Engineer: The target is an FAD-binding oxidoreductase from Pseudomonadota, possibly one domain of it: RLYPQPEAVSAAVCNFPTLDAAVQSVIGIIQMGVPVARVEFMDAASVRSVNLHSKLTLRETPLLVFEFHGSPAGVQEQAETVQAITAEHGGMDFEWA

The starting design is a 91-residue minibinder: RLSPRQAALAFVLEAGVEAIESREPDRLRFDDVLRPAPGVSVKIEFRTDPDGSVTLDVTIEFDDDGEVGRITARFRRQSPDAFSFRIEQEL

In silico complex, binder last:
């Protein structure tokens, strides 16, 4: 049965000291079964390119970007679980909204 | 415990990163489709562009007891210092 409520969408970002730390975080998220709608990884050079092109000031380290879809409570649960997993693998500056 | 879908995605992520990191792609089968579990198929497309950048596209399709889904992943190395990937789930 379809519910009338609209789907919530949220995004999160997290920096990492290494490519391996970011990859292990994604593997852990997959293993936990978190249904993240999108995960993007960019290494430091790619982040620098984004900063230059889009005139942003993102921290230029390996970076994960997540997108969550679901109920407001479901989005919060995904974000909290992903935050815990990234922290286990050395994730830094986790932010979501 | 990993579901077959989760196991296939974890395997593809690890193998895809290794293949793109200038390992030979023979660790990923380049046959049209891998079938790591009942109801799960993995399609892999590998290409090298004229500028030398490398792209690996992976599509995972699954039928998990009537819940059909699709996961797509793209791994890209544009230069020795520029690596990225994107994973999308349509569940």
């Amino acid at each position: 049965r379809l519910y009338p409520q609209p789907e919530a969408v949220s995004a999160a970002v997290c920096n990492f000291p290494t490519l391996d730390a970011a990859v292990q975080s994604v593997i852990g998220i997959i293993q936990m079964g978190v249904p993240v709608a999108r995960v993007e990884f960019m290494d430091a050079a790619s982040v620098r390119s984004v900063n230059l092109h889009s005139k942003l000031t993102l921290r230029e380290t390996p970076l994960l970007v997540f997108e969550f879809h679901g109920s407001p409570a479901g989005v919060q649960e995904q974000a909290e679980t992903v935050q815990a997993i990234t922290a286990e693998h050395g994730g830094m500056d986790f932010e979501w909204a | 415990r990993l579901s077959p879908r989760q196991a296939a995605l974890a395997f593809v992520l690890e193998a895809g990163v290794e293949a793109i990191e200038s390992r030979e792609p023979d660790r990923l089968r380049f046959d049209d489709v891998l079938r790591p579990a009942p109801g799960v198929s993995v399609k892999i497309e590998f290409r090298t562009d004229p500028d030398g950048s490398v792209t690996l596209d992976v599509t995972i399709e699954f039928d998990d007891d009537g819940e059909v889904g699709r996961i797509t992943a793209r791994f890209r190395r544009q230069s020795p210092d520029a690596f990225s990937f994107r994973i999308e789930q349509e569940l």

Where do they meet?

Analyst: The binder's fifth strand, from F83 to Q89, pairs with the target's backbone between A37 and D43. Its first helix lies against target V23, V26, I27 and I30. All structures and binding changes here are computed, not measured in a lab.

Engineer: What about D64E and S84M, written D64->E + S84->M? D64 has no lasting target contact, and S84 touches target M42.

Analyst: Predicted affinity rises sharply, making this variant the parent. E64 stays clear of the target, while M84 reaches both M42 and S46. The longer, greasy side chain plausibly covers more surface, though neither swap is isolated.

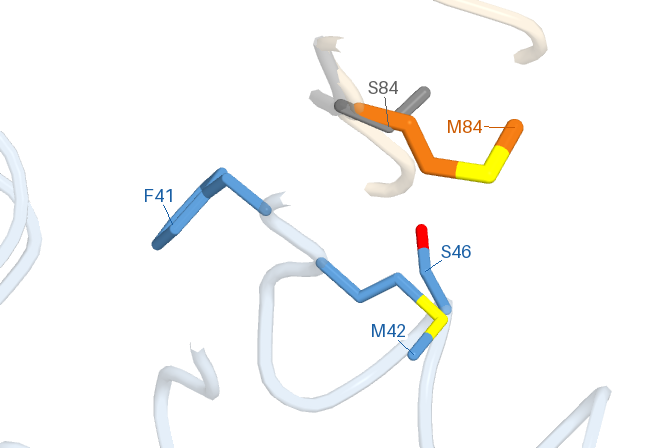
S84->M beside target F41, M42 and S46, with the old side chain gray, the new orange and target residues blue. Dashes in these pictures mark polar contacts in a single prediction; the description keeps to bonds found in a majority of the models.

Engineer: L2->G + I87->S? L2 rests against target Q31, and I87 shares a backbone hydrogen bond with target V39.

Analyst: A large predicted loss, with no reliable placement of the binder. Both swaps remove hydrophobic bulk, which may support the interface or the binder's own fold.

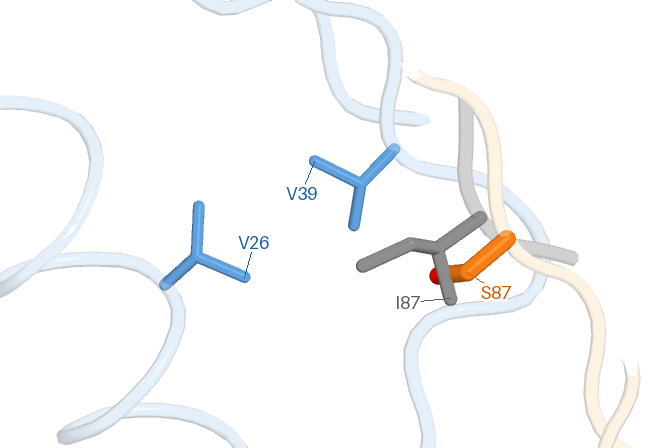
I87->S with target V26 and V39.

Engineer: E14->R + F85->V + E88->Q? E14 touches target I27, F85 has backbone and packing contacts with target F41, and E88 salt-bridges target R38.

Analyst: This is a far poorer predicted binder. V85 keeps both contacts, but R14 only grazes I27 and neutral Q88 loses the salt bridge. The missing charge pair and smaller side chain at 85 could both contribute.

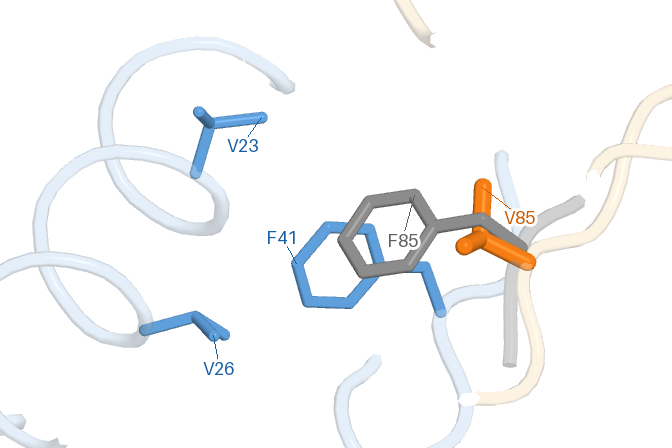
F85->V among target V23, V26 and F41.

Engineer: L2->S + M84->E + F85->M? The old residues meet target Q31, M42 and S46, and F41, respectively.

Analyst: It is predicted to bind worse. S2 hydrogen-bonds to Q31's backbone and M85 holds F41, but E84 gives up M42 and S46, and binder F83 loses its backbone pairing with target D43. A carboxylate probably suits the nonpolar M42 poorly.

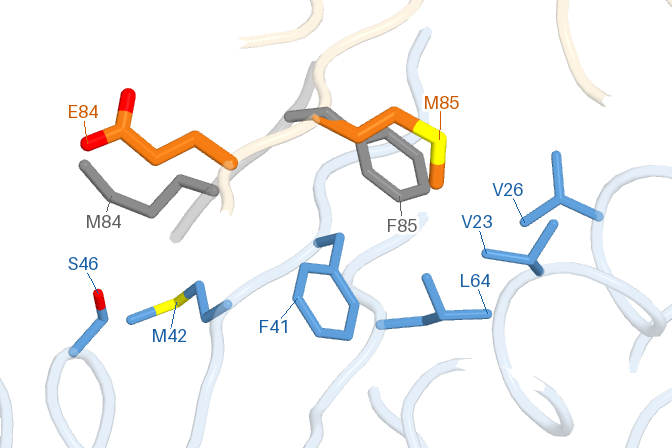
F85->M + M84->E near target F41, M42 and S46.

Engineer: L13->R + I87->M + Q89->M? L13 sits against target V23 and V26, I87 pairs with V39, and Q89 hydrogen-bonds to the backbone of V36 and A37.

Analyst: Predicted affinity falls steeply, and the binding arrangement becomes uncertain. Putting a charge against two valines is one plausible cause.

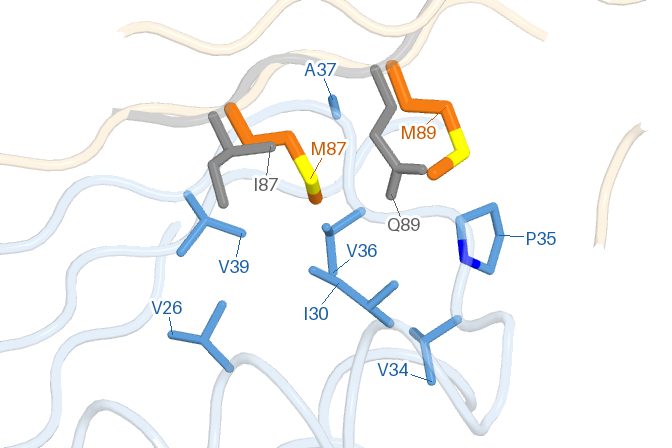
I87->M + Q89->M with target V26, V36, A37 and V39.

Engineer: Q6->E + R86->I + Q89->F? Q6 touches target I30 and bonds to its backbone, R86 lies against target R38 and E40, and Q89 bonds to V36 and A37.

Analyst: The set is predicted to diminish binding greatly. Packing survives, as does the pairing with A37, but the hydrogen bonds to I30 and V36 disappear. Neither glutamate nor phenylalanine can replace glutamine's amide as a donor, which may explain the cost.

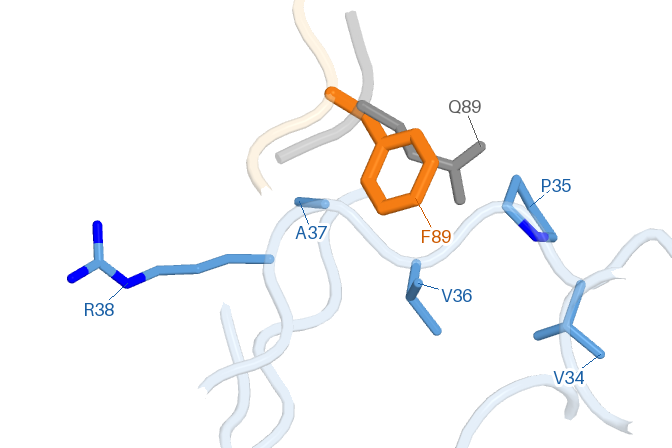
Q89->F beside target V36, A37 and R38.

Engineer: L9->V + R86->M + I87->K? L9 contacts target I30, R86 contacts R38 and E40, and I87 pairs with V39.

Analyst: It is predicted to bind much worse, and no trustworthy complex emerges. Valine shortens the reach toward I30 and lysine puts charge in a formerly nonpolar spot, but either explanation is conjecture.

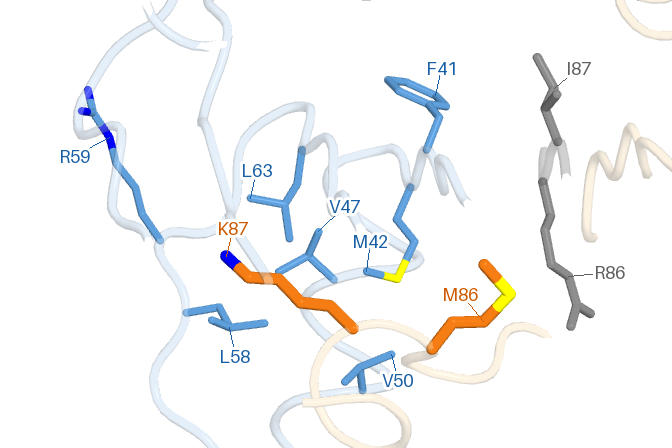
R86->M + I87->K overlaid on the parent's pose, with target F41, M42 and V47.

Engineer: Q6->Y + A82->L + E88->W? Q6 bonds to target I30, A82 skims target D43, A45 and S46, and E88 salt-bridges R38.

Analyst: The result is a predicted loss. L82 settles against A45 and S46, while Y6 and W88 keep their neighbours but lose the hydrogen bond and salt bridge. Added bulk apparently does not repay those polar interactions.

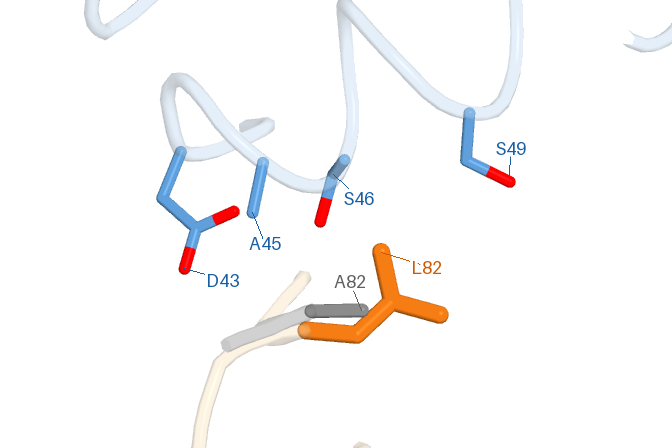
A82->L near target D43, A45, S46 and S49.

Engineer: V17->T + I87->L + L91->A? V17 touches target L19, I87 pairs with V39, and L91 touches target P35.

Analyst: Predicted affinity drops a long way. L87 keeps the pairing, but T17 and A91 lose their contacts, and binder L13 lets go of target V23. Thinner hydrophobic coverage is a likely reason, and leucine may also suit the strand less than branched isoleucine does.

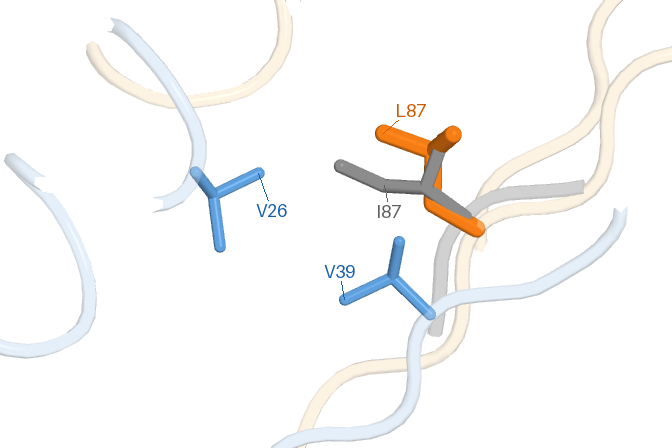
I87->L with target V26 and V39.

Engineer: A10->I + A82->G + F83->L? A10 makes no lasting contact and A82 hardly any. F83 touches target L19 and F41, and its backbone bonds to D43 and S46.

Analyst: This is a better predicted binder and becomes the parent. I10 now reaches target I30, and G82 stays peripheral. L83 leaves L19 and F41 for D43 but keeps the backbone bonds. Extra hydrophobic contact between the helices may help, though the three swaps cannot be separated.

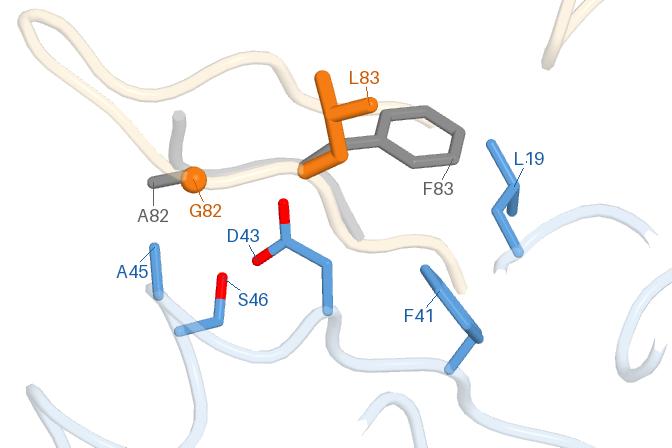
F83->L + A82->G among target L19, F41, D43, A45 and S46.

Engineer: I10->V + F85->N? I10 meets target I30, and F85 both touches and pairs with target F41.

Analyst: A heavy predicted loss, leaving the binder's position in doubt. Both side chains shrink, and polar asparagine seems a poor partner for F41's ring.

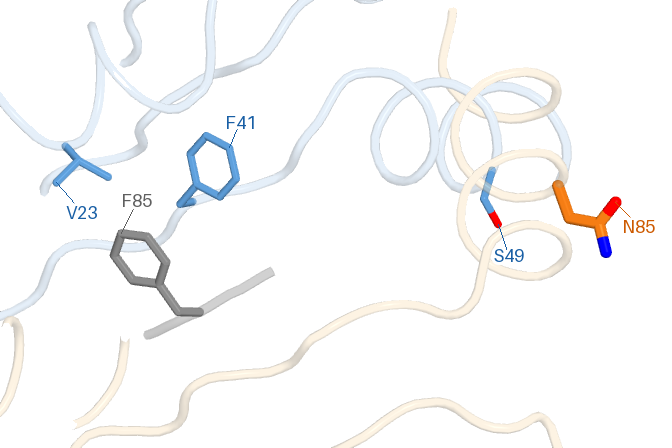
F85->N overlaid on the parent's pose, with target V23, F41 and S49.

Engineer: Q6->R + L83->V + E88->D? Q6 bonds to target I30, L83 to D43 and S46, and E88 to R38.

Analyst: Together they are predicted to boost binding, so all three carry forward. R6 loses the hydrogen bond but spans target I30 and G33, V83 keeps the backbone bonds, and D88 keeps the salt bridge. Binder I10, F85 and L91 pick up target Q31, V23 and P35, respectively, suggesting a closer overall fit.

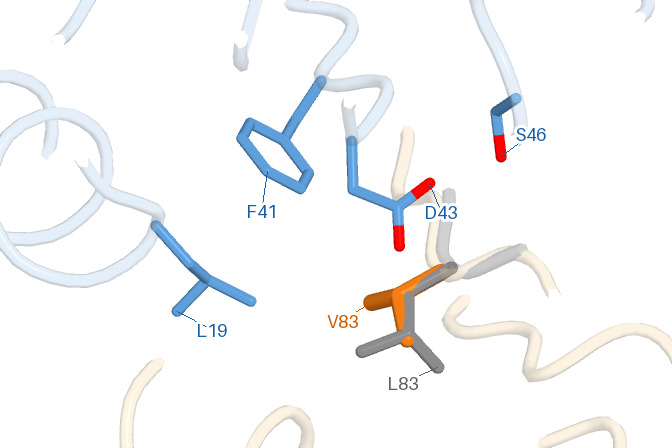
L83->V with target L19, F41, D43 and S46.

Engineer: L2->F + R6->K + L91->V? L2 touches target Q31, R6 spans I30 and G33, and L91 touches P35.

Analyst: The variant is a poorer predicted binder. K6 trades G33 for Q31, gaining a hydrogen bond there, but F2 and V91 both lose touch with the target. Leucine's shape may fit these outlying spots better.

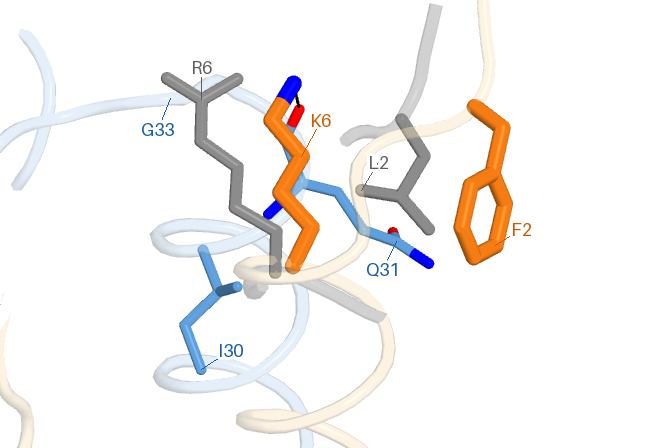
R6->K + L2->F near target I30, Q31 and G33.

Engineer: G82->R + R86->L + Q89->Y? G82 makes little contact, R86 lies against target E40 and the like-charged R38, and Q89 bonds to V36 and A37.

Analyst: Predicted affinity falls. R82's backbone bonds to target D43 and L86 removes the like-charge pairing, but Y89 forfeits the hydrogen bond to V36. Binder V83 also loses its bond to target S46, and M84 its contact with M42, so the strand probably sits less well.

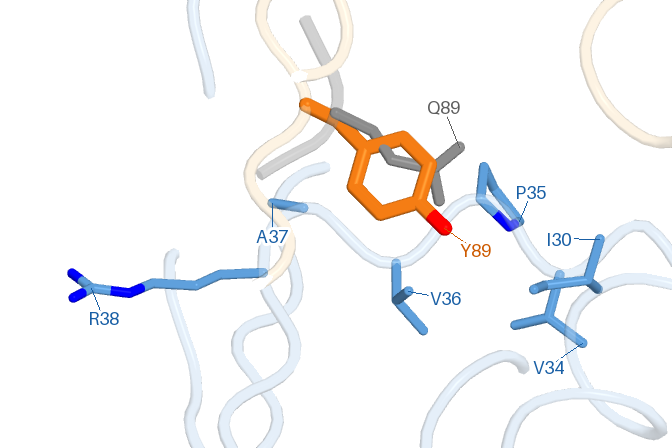
Q89->Y beside target V36, A37 and R38.

Engineer: L13->W + E14->S + D81->H? L13 touches target V23 and V26, E14 touches I27, and D81 rests on A45 near the like-charged D43.

Analyst: It is predicted to bind far worse. W13 adds target F41 and a hydrogen bond to V23, but S14 loses I27 and H81 only brushes A45. Binder F85 also loses V23, so tryptophan may be crowding the core.

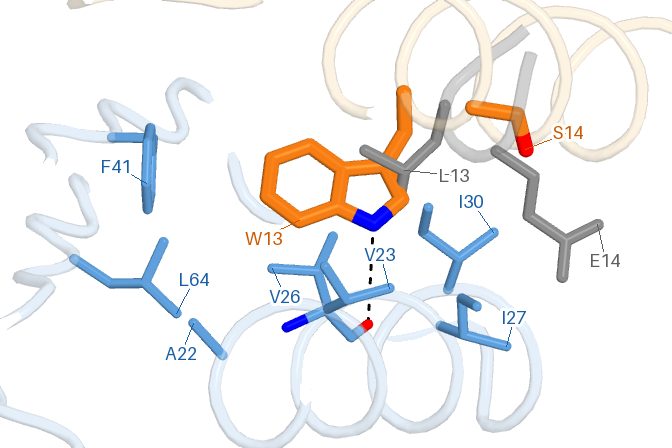
L13->W + E14->S with target V23, V26, I27 and F41.

Engineer: I87->Q + D88->W + Q89->W? These hold target V39, R38, and V36 with A37, respectively.

Analyst: A large predicted loss, without a dependable docking arrangement. The swaps remove a hydrophobic side chain, the acid facing R38 and the amide near V36, and any of them could matter.

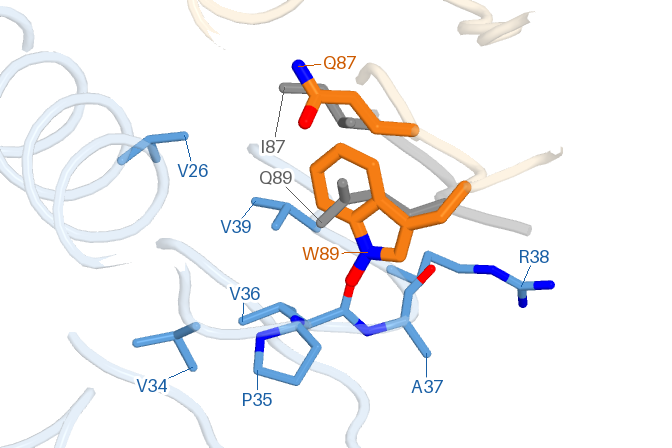
Q89->W + I87->Q with target V26, V36, A37, R38 and V39.

Engineer: Which design comes out best overall?

Analyst: The one carrying Q6->R + A10->I + D64->E + A82->G + F83->V + S84->M + E88->D. It has a confidently modelled interface and is predicted to bind far better than the start: RLSPRRAALIFVLEAGVEAIESREPDRLRFDDVLRPAPGVSVKIEFRTDPDGSVTLDVTIEFDEDGEVGRITARFRRQSPDGVMFRIDQEL

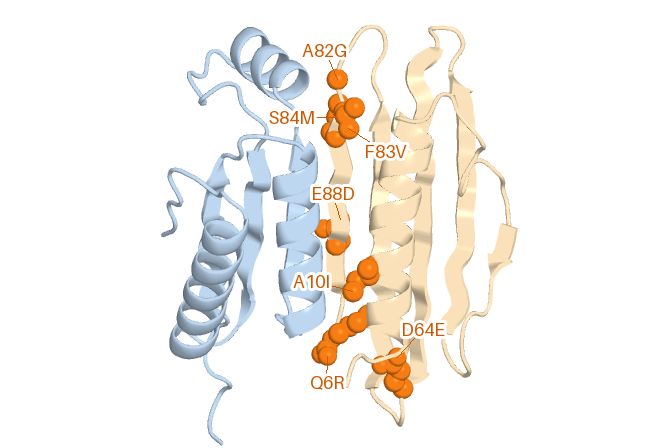
The whole final complex, target pale blue and binder pale orange, with side chains that differ from the start as orange spheres.

Engineer: So what does this target want?

Analyst: The predictions favor a strand paired through binder positions 83, 85, 87 and 89 with target D43, F41, V39 and A37. Along it, they favor methionine at 84 against target M42, phenylalanine at 85 against F41, an acid at 88 for R38, and glutamine at 89 for V36's backbone. Position 83 accepts a smaller aliphatic residue. Every variant replacing I87 is a large predicted loss, though its listed contact is only through the backbone.

On the helix, they favor medium aliphatic side chains at 9, 10, 13 and 17 covering target L19, V23, V26, I27 and I30, with R6 reaching G33 and leucines at 2 and 91 meeting Q31 and P35. They disfavor polar or oversized residues in the core, and aromatics replacing the polar contacts at 88 and 89. Since every variant combines swaps, each single-position preference remains an inference.